The target is a YcxB-like C-terminal domain-containing protein from Clostridium, possibly a single domain of it.

Target sequence: MGYFLCSKHISKKNIEMIKEFSKENSFKIKTIFNEDGAVINNLTTSSKVEIKYESFVRFEETSNMYLLITRSGQQSFIFKKCLNDEEINSFKDFIKEKCKNIKWDSR

Starting minibinder sequence: MIEAEFQARVLPDGNVEVLFFQRASGEVRRLTLRADDPENEQELRVLRAMQRAIEEGDPREDFAGLLN

Predicted complex (target, then binder):
């Protein structure tokens, strides 16, 4: 049984960028917004945190991030550029539907 | 279901480099948050706090930590 050849081409530019991010002084985070809440996976430490949508009380947006904040100040965030255009257009509506304790401007 | 993934590197000069995947294109993109740009203050504070929590083994680092 041979190795499966990776058919997905990874450009030399991407390979070089990944190599520059050696493991020193770096961390990798994957956030999943599913049916019940946000799952924050720290892929550097192999740890996982789950926060139910009802725990979020504030939403903030910066130039590069969406942030969800709990009453105790815990933050879940994502970079906007990880999302495609359809996801960007729908993200706030998805969060509005799921996060019932966030007050939204109704204007 | 929405998924977002990034990798960040906190540099000795205080800048933070971020590498993230854009799902639609499959590209790996780079962003540098400069420490001398006041517009980056909140984003840098969050990312540096996470780096410190990881280095210290703080259990709260599992979700970006508690940020004041």
């Amino acid at each position: 049984m041979g190795y499966f050849l990776c058919s997905k081409h990874i450009s030399k530019k991407n390979i070089e960028m990944i190599k520059e991010f050696s493991k020193e002084n770096s961390f990798k985070i994957k956030t999943i917004f599913n049916e019940d809440g946000a799952v924050i996976n720290n892929l550097t430490t192999s740890s996982k945190v789950e926060i139910k949508y009802e725990s979020f009380v504030r939403f903030e947006e910066t130039s590069n991030m969406y942030l969800l904040i709990t009453r105790s100040g815990q933050q879940s965030f994502i970079f906007k550029k990880c999302l495609n255009d359809e996801e960007i257009n729908s993200f706030k509506d998805f969060i509005k539907e799921k996060c019932k304790n966030i007050k939204w401007d109704s204007r | 279901m929405i998924e977002a993934e990034f990798q960040a590197r906190v540099l000795p000069d205080g800048n933070v480099e971020v590498l993230f995947f854009q799902r639609a294109s499959g590209e790996v993109r780079r962003l540098t948050l400069r420490a001398d740009d006041p517009e980056n203050e909140q984003e840098l504070r969050v990312l540096r706090a996470m780096q410190r929590a990881i280095e210290e083994g703080d259990p709260r680092e599992d979700f970006a930590g508690l940020l004041n």

All structures and binding effects described here are computational predictions, not experimental measurements.

F6I leaves predicted binding unchanged. In the binder's first strand, Phe6 lies against target Phe27, Ile29, Phe77 and Phe79. The smaller isoleucine keeps the backbone hydrogen bond to Ile29 but packs only against Phe77 and Phe79, apparently enough for this hydrophobic patch. The starting design remains the current lead.

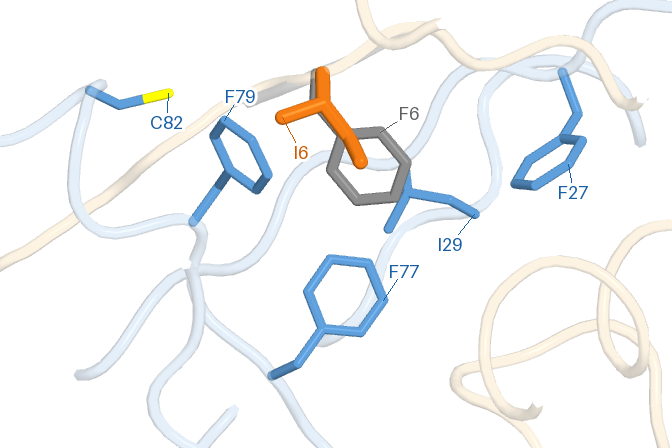
F6I beside target Phe27, Ile29, Phe77 and Phe79, with the old side chain in gray, the new one in orange and target residues in blue. Throughout, dashed lines are the polar contacts of just the one model drawn; some don't hold up in repeat predictions, and the text doesn't count them.

With M50I+E61L, predicted affinity rises. In the binder's helix, Ile50 meets the same target residues as methionine did: Phe27, Ile29 and Phe77. Loop residue Glu61 only grazed the target, and Leu61 makes no lasting contact, but neighboring Asp62 gains packing and a backbone hydrogen bond with target Asn42. A less flexible side chain at 50 or a better-seated loop could be responsible, and the two cannot be separated. Both substitutions enter the current lead.

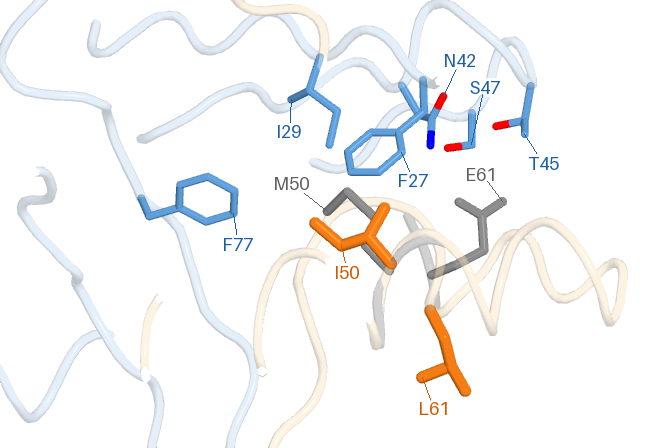
M50I+E61L with target Phe27, Ile29, Asn42, Thr45, Ser47 and Phe77.

L66F is predicted to be neutral. In the binder's C-terminal loop, Leu66 touches target Gly73, whereas phenylalanine touches Gln74. The ring seems to trade one small contact for another, and leucine stays.

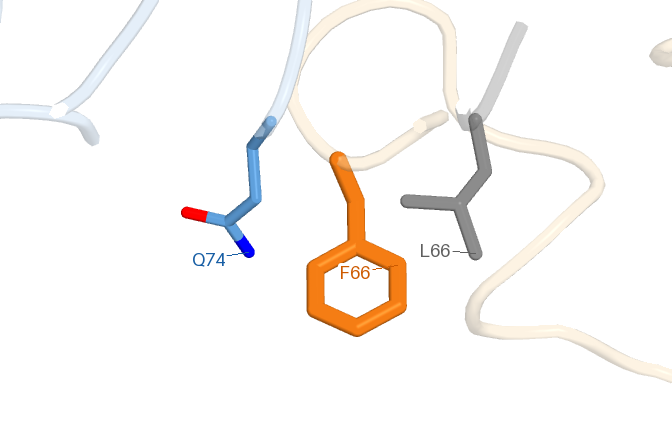
L66F near target Gln74, with the old binder superposed on the new pose.

Predicted binding is unchanged by V28I. Val28, in the binder's third strand, rests against Asn14 and Met17 of a target helix. Isoleucine keeps Asn14 and exchanges Met17 for Ile18, so the extra carbon appears to shift the packing without extending it. Valine is retained.

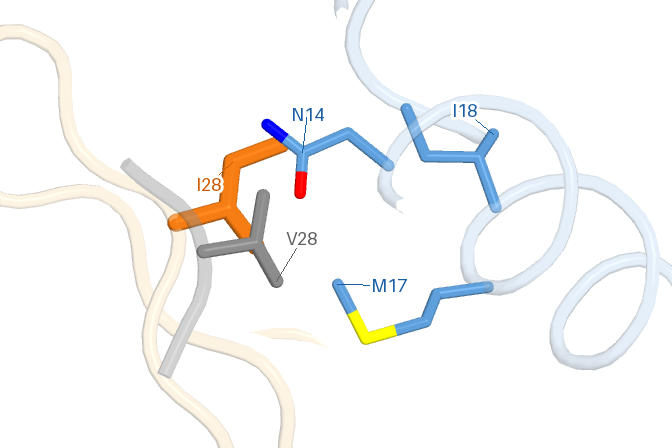
V28I beside target Asn14, Met17 and Ile18.

F20M improves predicted binding. At this position in the binder's second strand, both side chains contact target Phe79, Lys81 and Cys82. The differences lie elsewhere: binder Gln22 now lies against target Leu83 and Asn84, and binder Gly65 forms a backbone hydrogen bond with target Gln75. A slimmer, flexible side chain may let the surfaces settle closer than the ring allowed. Met20 joins the current lead.

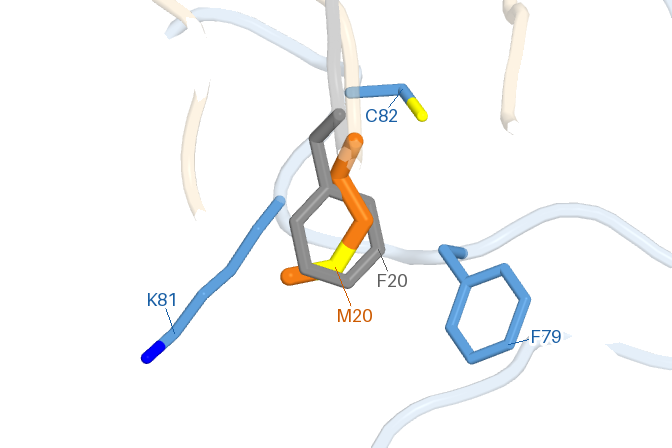
F20M with target Phe79, Lys81 and Cys82.

The I2Y+R30E variant is predicted to be neutral. Near the binder's N-terminus, Ile2 makes a backbone hydrogen bond with target Phe33 and sits among Phe33, Phe91 and Phe94. Tyrosine preserves all this, reaches Glu87 and hydrogen-bonds to Ser90. In the third strand, however, Glu30 only brushes target Met17, which Arg30 lay against, and binder Leu19 also loses Met17. Gains and losses may cancel, or neither may matter much. The pair is not carried forward.

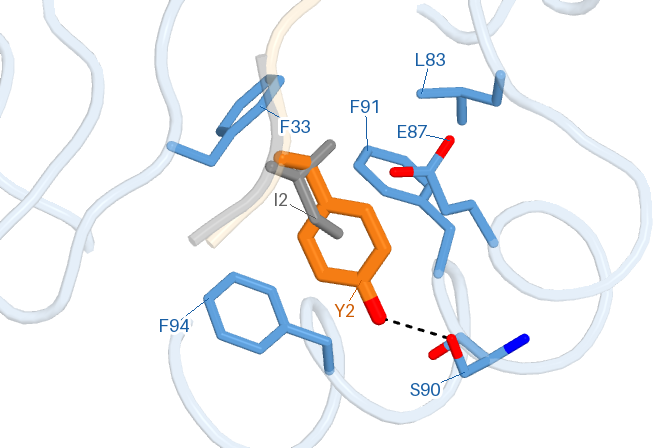
I2Y among target Phe33, Glu87, Ser90, Phe91 and Phe94.

L66F, now on the lead containing Met20, again leaves predicted affinity level. Here binder Leu66 contacts target Gln74, and phenylalanine adds Gly73. A glycine and a polar glutamine probably offer a larger ring little hydrophobic surface, and Leu66 is kept.

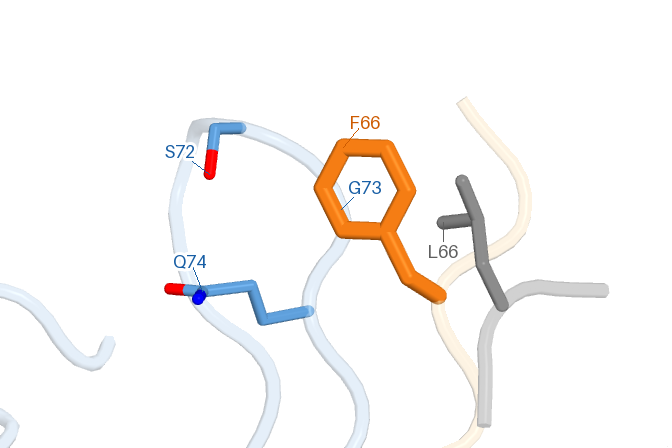
L66F beside target Ser72, Gly73 and Gln74.

N68F has a neutral predicted effect. Neither asparagine nor phenylalanine engages the target consistently from the binder's C-terminus. Binder Gly65 and Leu67 both lose their contact with target Gln75, with no evident cost. The current lead keeps Asn68.

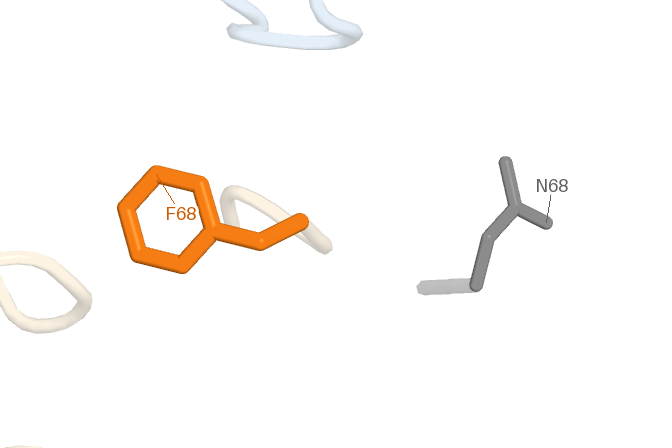
N68F, with the old binder superposed on the new pose and no target residue close enough to be drawn.

With L19K, predicted binding is unchanged. Leu19, in the binder's second strand, covers Met17, Ile18 and Phe21 on a target helix. Lysine holds none of these, and binder Gln7, Arg9 and Glu17 lose Phe21 too. Such a loss without a penalty suggests that this helix contributes little. Leucine remains.

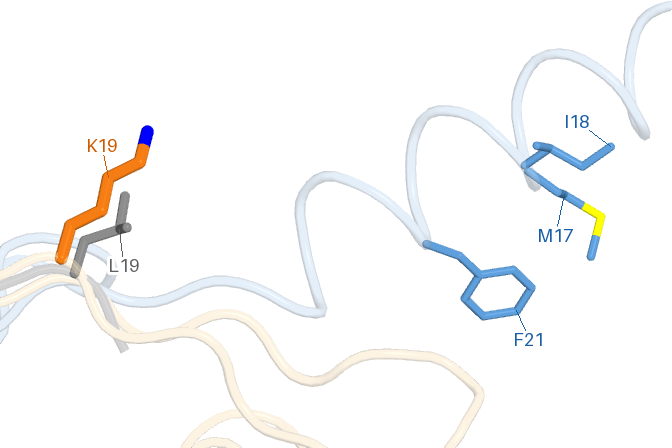
L19K facing target Met17, Ile18 and Phe21.

L47F is predicted to be deleterious. From the binder's helix, Leu47 reaches into a cluster of target Phe27, Met65, Phe77 and Phe79. Phenylalanine keeps the aromatic partners but loses Met65, and binder Gln22 slips off target Leu83. New contacts elsewhere, including a hydrogen bond from binder Arg29 to the backbone of target Lys81, do not compensate. The rigid ring probably fits the space less well, and the variant is dropped.

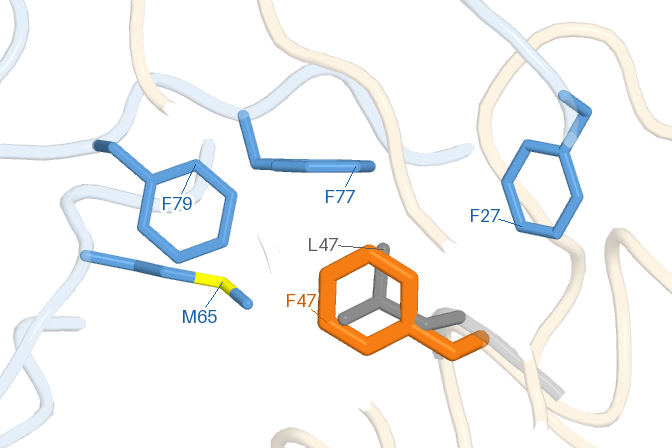
L47F with target Phe27, Met65, Phe77 and Phe79.

Predicted affinity holds steady with Q51R. Both glutamine and arginine lean on target Phe27 from the binder's helix, and the added charge finds no salt-bridge partner. The aliphatic stem of either side chain may be all this contact needs. Gln51 stays.

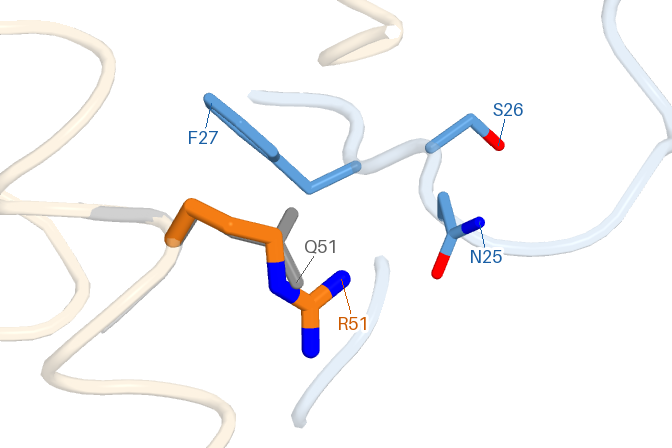
Q51R near target Asn25, Ser26 and Phe27.

L47Q reduces predicted binding. Glutamine is close to leucine in size but gives up stable contact with target Phe27, Met65, Phe77 and Phe79. Binder Ile50 also loses target Ile29, and binder Asp62 loses hydrogen bonds to target Asn42 and Thr45. A polar amide is poorly suited to such an oily site. Together with L47F, this suggests that position 47 needs both hydrophobicity and a matching shape, so leucine is kept.

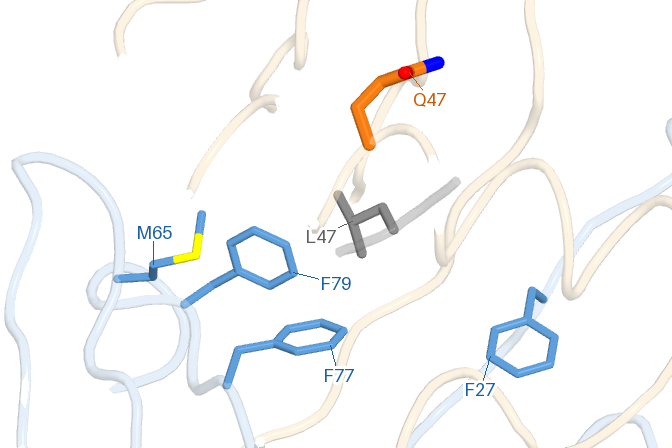
L47Q with target Phe27, Met65, Phe77 and Phe79.

D62Y is neutral for predicted binding. In the binder's C-terminal loop, Asp62 hydrogen-bonds to target Thr45 and Ser47. Tyrosine gives up those bonds while keeping the backbone bond to Asn42 and the packing against Asn42 and Thr45. Binder Phe63 gains target Asn42, Ser47 and Lys48, so added packing may offset the lost polar contacts. Aspartate remains in the current lead.

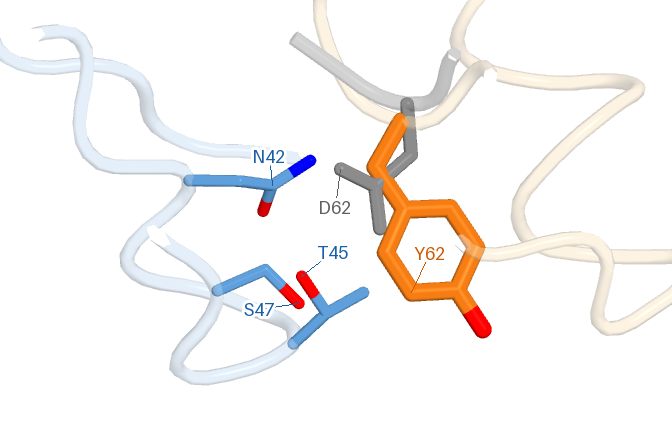
D62Y beside target Asn42, Thr45 and Ser47.

R23H leaves predicted binding unchanged. Arginine and histidine alike make only glancing contact with target Cys82 from this binder loop, so there seems little to gain or lose. The substitution is not adopted.

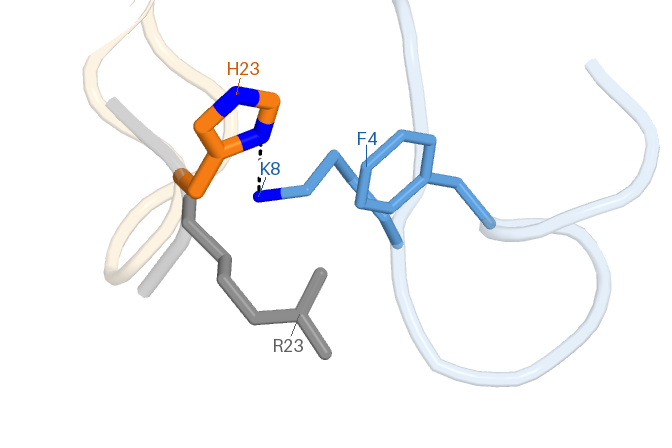
R23H with target Phe4 and Lys8.

With A4R, predicted affinity falls. Ala4, in the binder's first strand, makes a backbone hydrogen bond with target Thr31 and tucks against Ile78 and Cys82. Arginine keeps these and adds Leu83 packing, a hydrogen bond to the Cys82 backbone and a salt bridge with Glu87. Around it, though, binder Ile2 loses target Phe94, Met20 loses target Cys82, and Gln22 loses its hydrogen bond to the backbone of target Leu83. The long, charged side chain probably crowds its neighbors at a cost the salt bridge cannot repay. Alanine is retained.

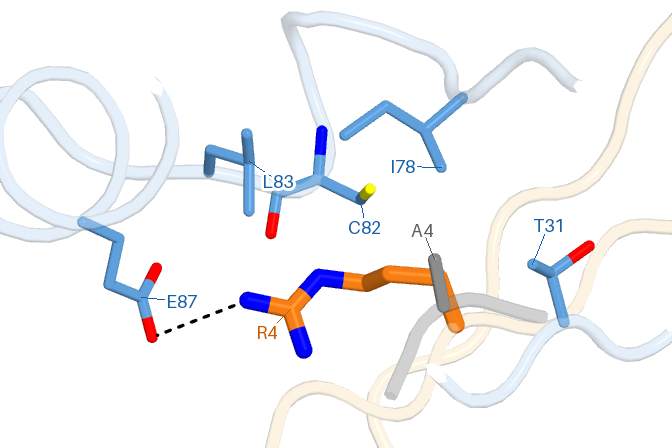
A4R among target Thr31, Ile78, Cys82, Leu83 and Glu87.

G65P is predicted to be beneficial. Proline preserves the backbone hydrogen bond between this binder loop position and target Gln75. Adjacent Ala64 gains a backbone hydrogen bond to target Gln74 and contact with Ser76. Replacing the most flexible residue with the most constrained plausibly holds the loop in a shape that suits this target strand. Pro65 enters the current lead.

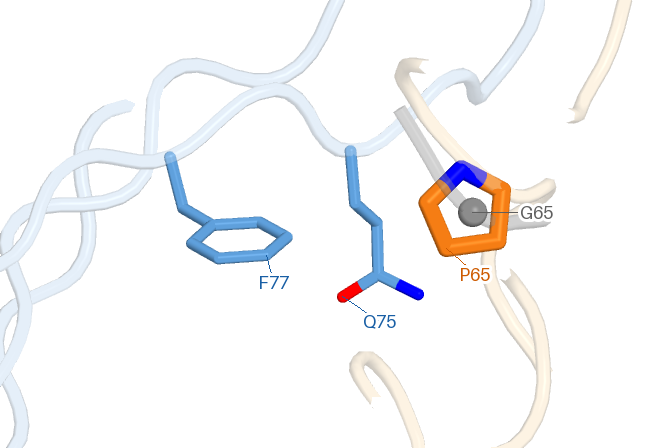
G65P beside target Gln75 and Phe77.

For L19G+L66M, predicted binding is unchanged. Glycine removes the packing of binder Leu19 against target Met17, Ile18 and Phe21, and binder Arg9, Glu17 and Arg30 also lose contacts with that helix. In the C-terminal loop, Met66 keeps target Gly73 and Gln74 and adds Ser72. Compensation is possible, but the result agrees with the earlier tolerance at both positions. Neither substitution is kept.

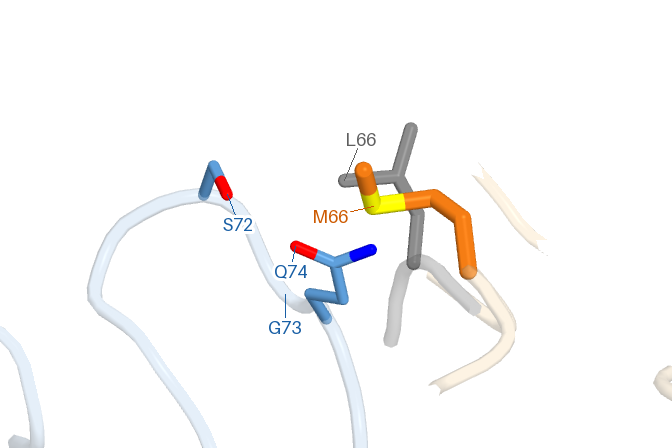
L66M beside target Ser72, Gly73 and Gln74.

The best design overall carries F20M+M50I+E61L+G65P. Its predicted binding is greatly improved over the start, and its interface is modelled with confidence.

Final sequence: MIEAEFQARVLPDGNVEVLMFQRASGEVRRLTLRADDPENEQELRVLRAIQRAIEEGDPRLDFAPLLN

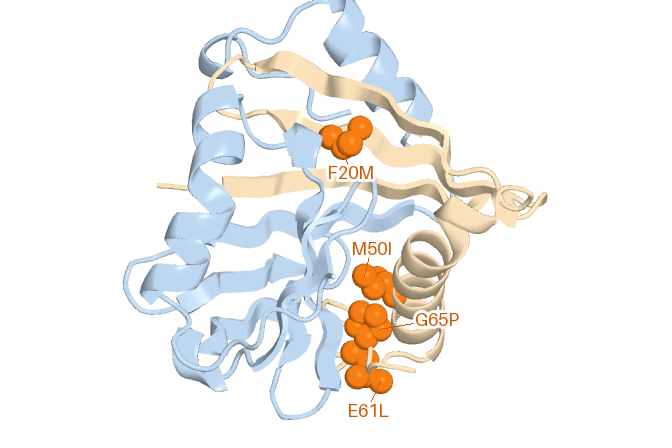
The whole final complex, with the target in pale blue, the binder in pale orange and side chains that differ from the start as orange spheres.

For this target, the predictions favor a binder that pairs its backbone with an exposed strand and covers the hydrophobic patch beside it. Binder residues 2, 4, 6, 8 and 10 hydrogen-bond along the target backbone from Phe33 to Asn25, with Ile2 set among target aromatics. Binder Phe6, Leu47 and Ile50 cover the patch of target Phe27, Ile29, Met65, Phe77 and Phe79. Position 6 accepts phenylalanine or isoleucine, whereas 47 prefers leucine to an aromatic or polar replacement. Isoleucine at 50 is supported only together with Leu61.

Near target Cys82, the predictions favor a small residue at binder position 4 and a flexible hydrophobic one at 20. They also favor proline at 65, where the binder's loop follows target Gly73 to Ser76. Binder Glu3 and Glu5 form salt bridges with target Lys30 and Lys28, and binder Gln42 and Glu43 hydrogen-bond to the target around Glu60 to Asn64, though none of these was varied.

Binder positions 19, 23, 28, 51, 62, 66 and 68 tolerate the substitutions tried without predicted gain. The changes to avoid are a long charged side chain at 4 and a ring or amide at 47, even when they bring new contacts elsewhere.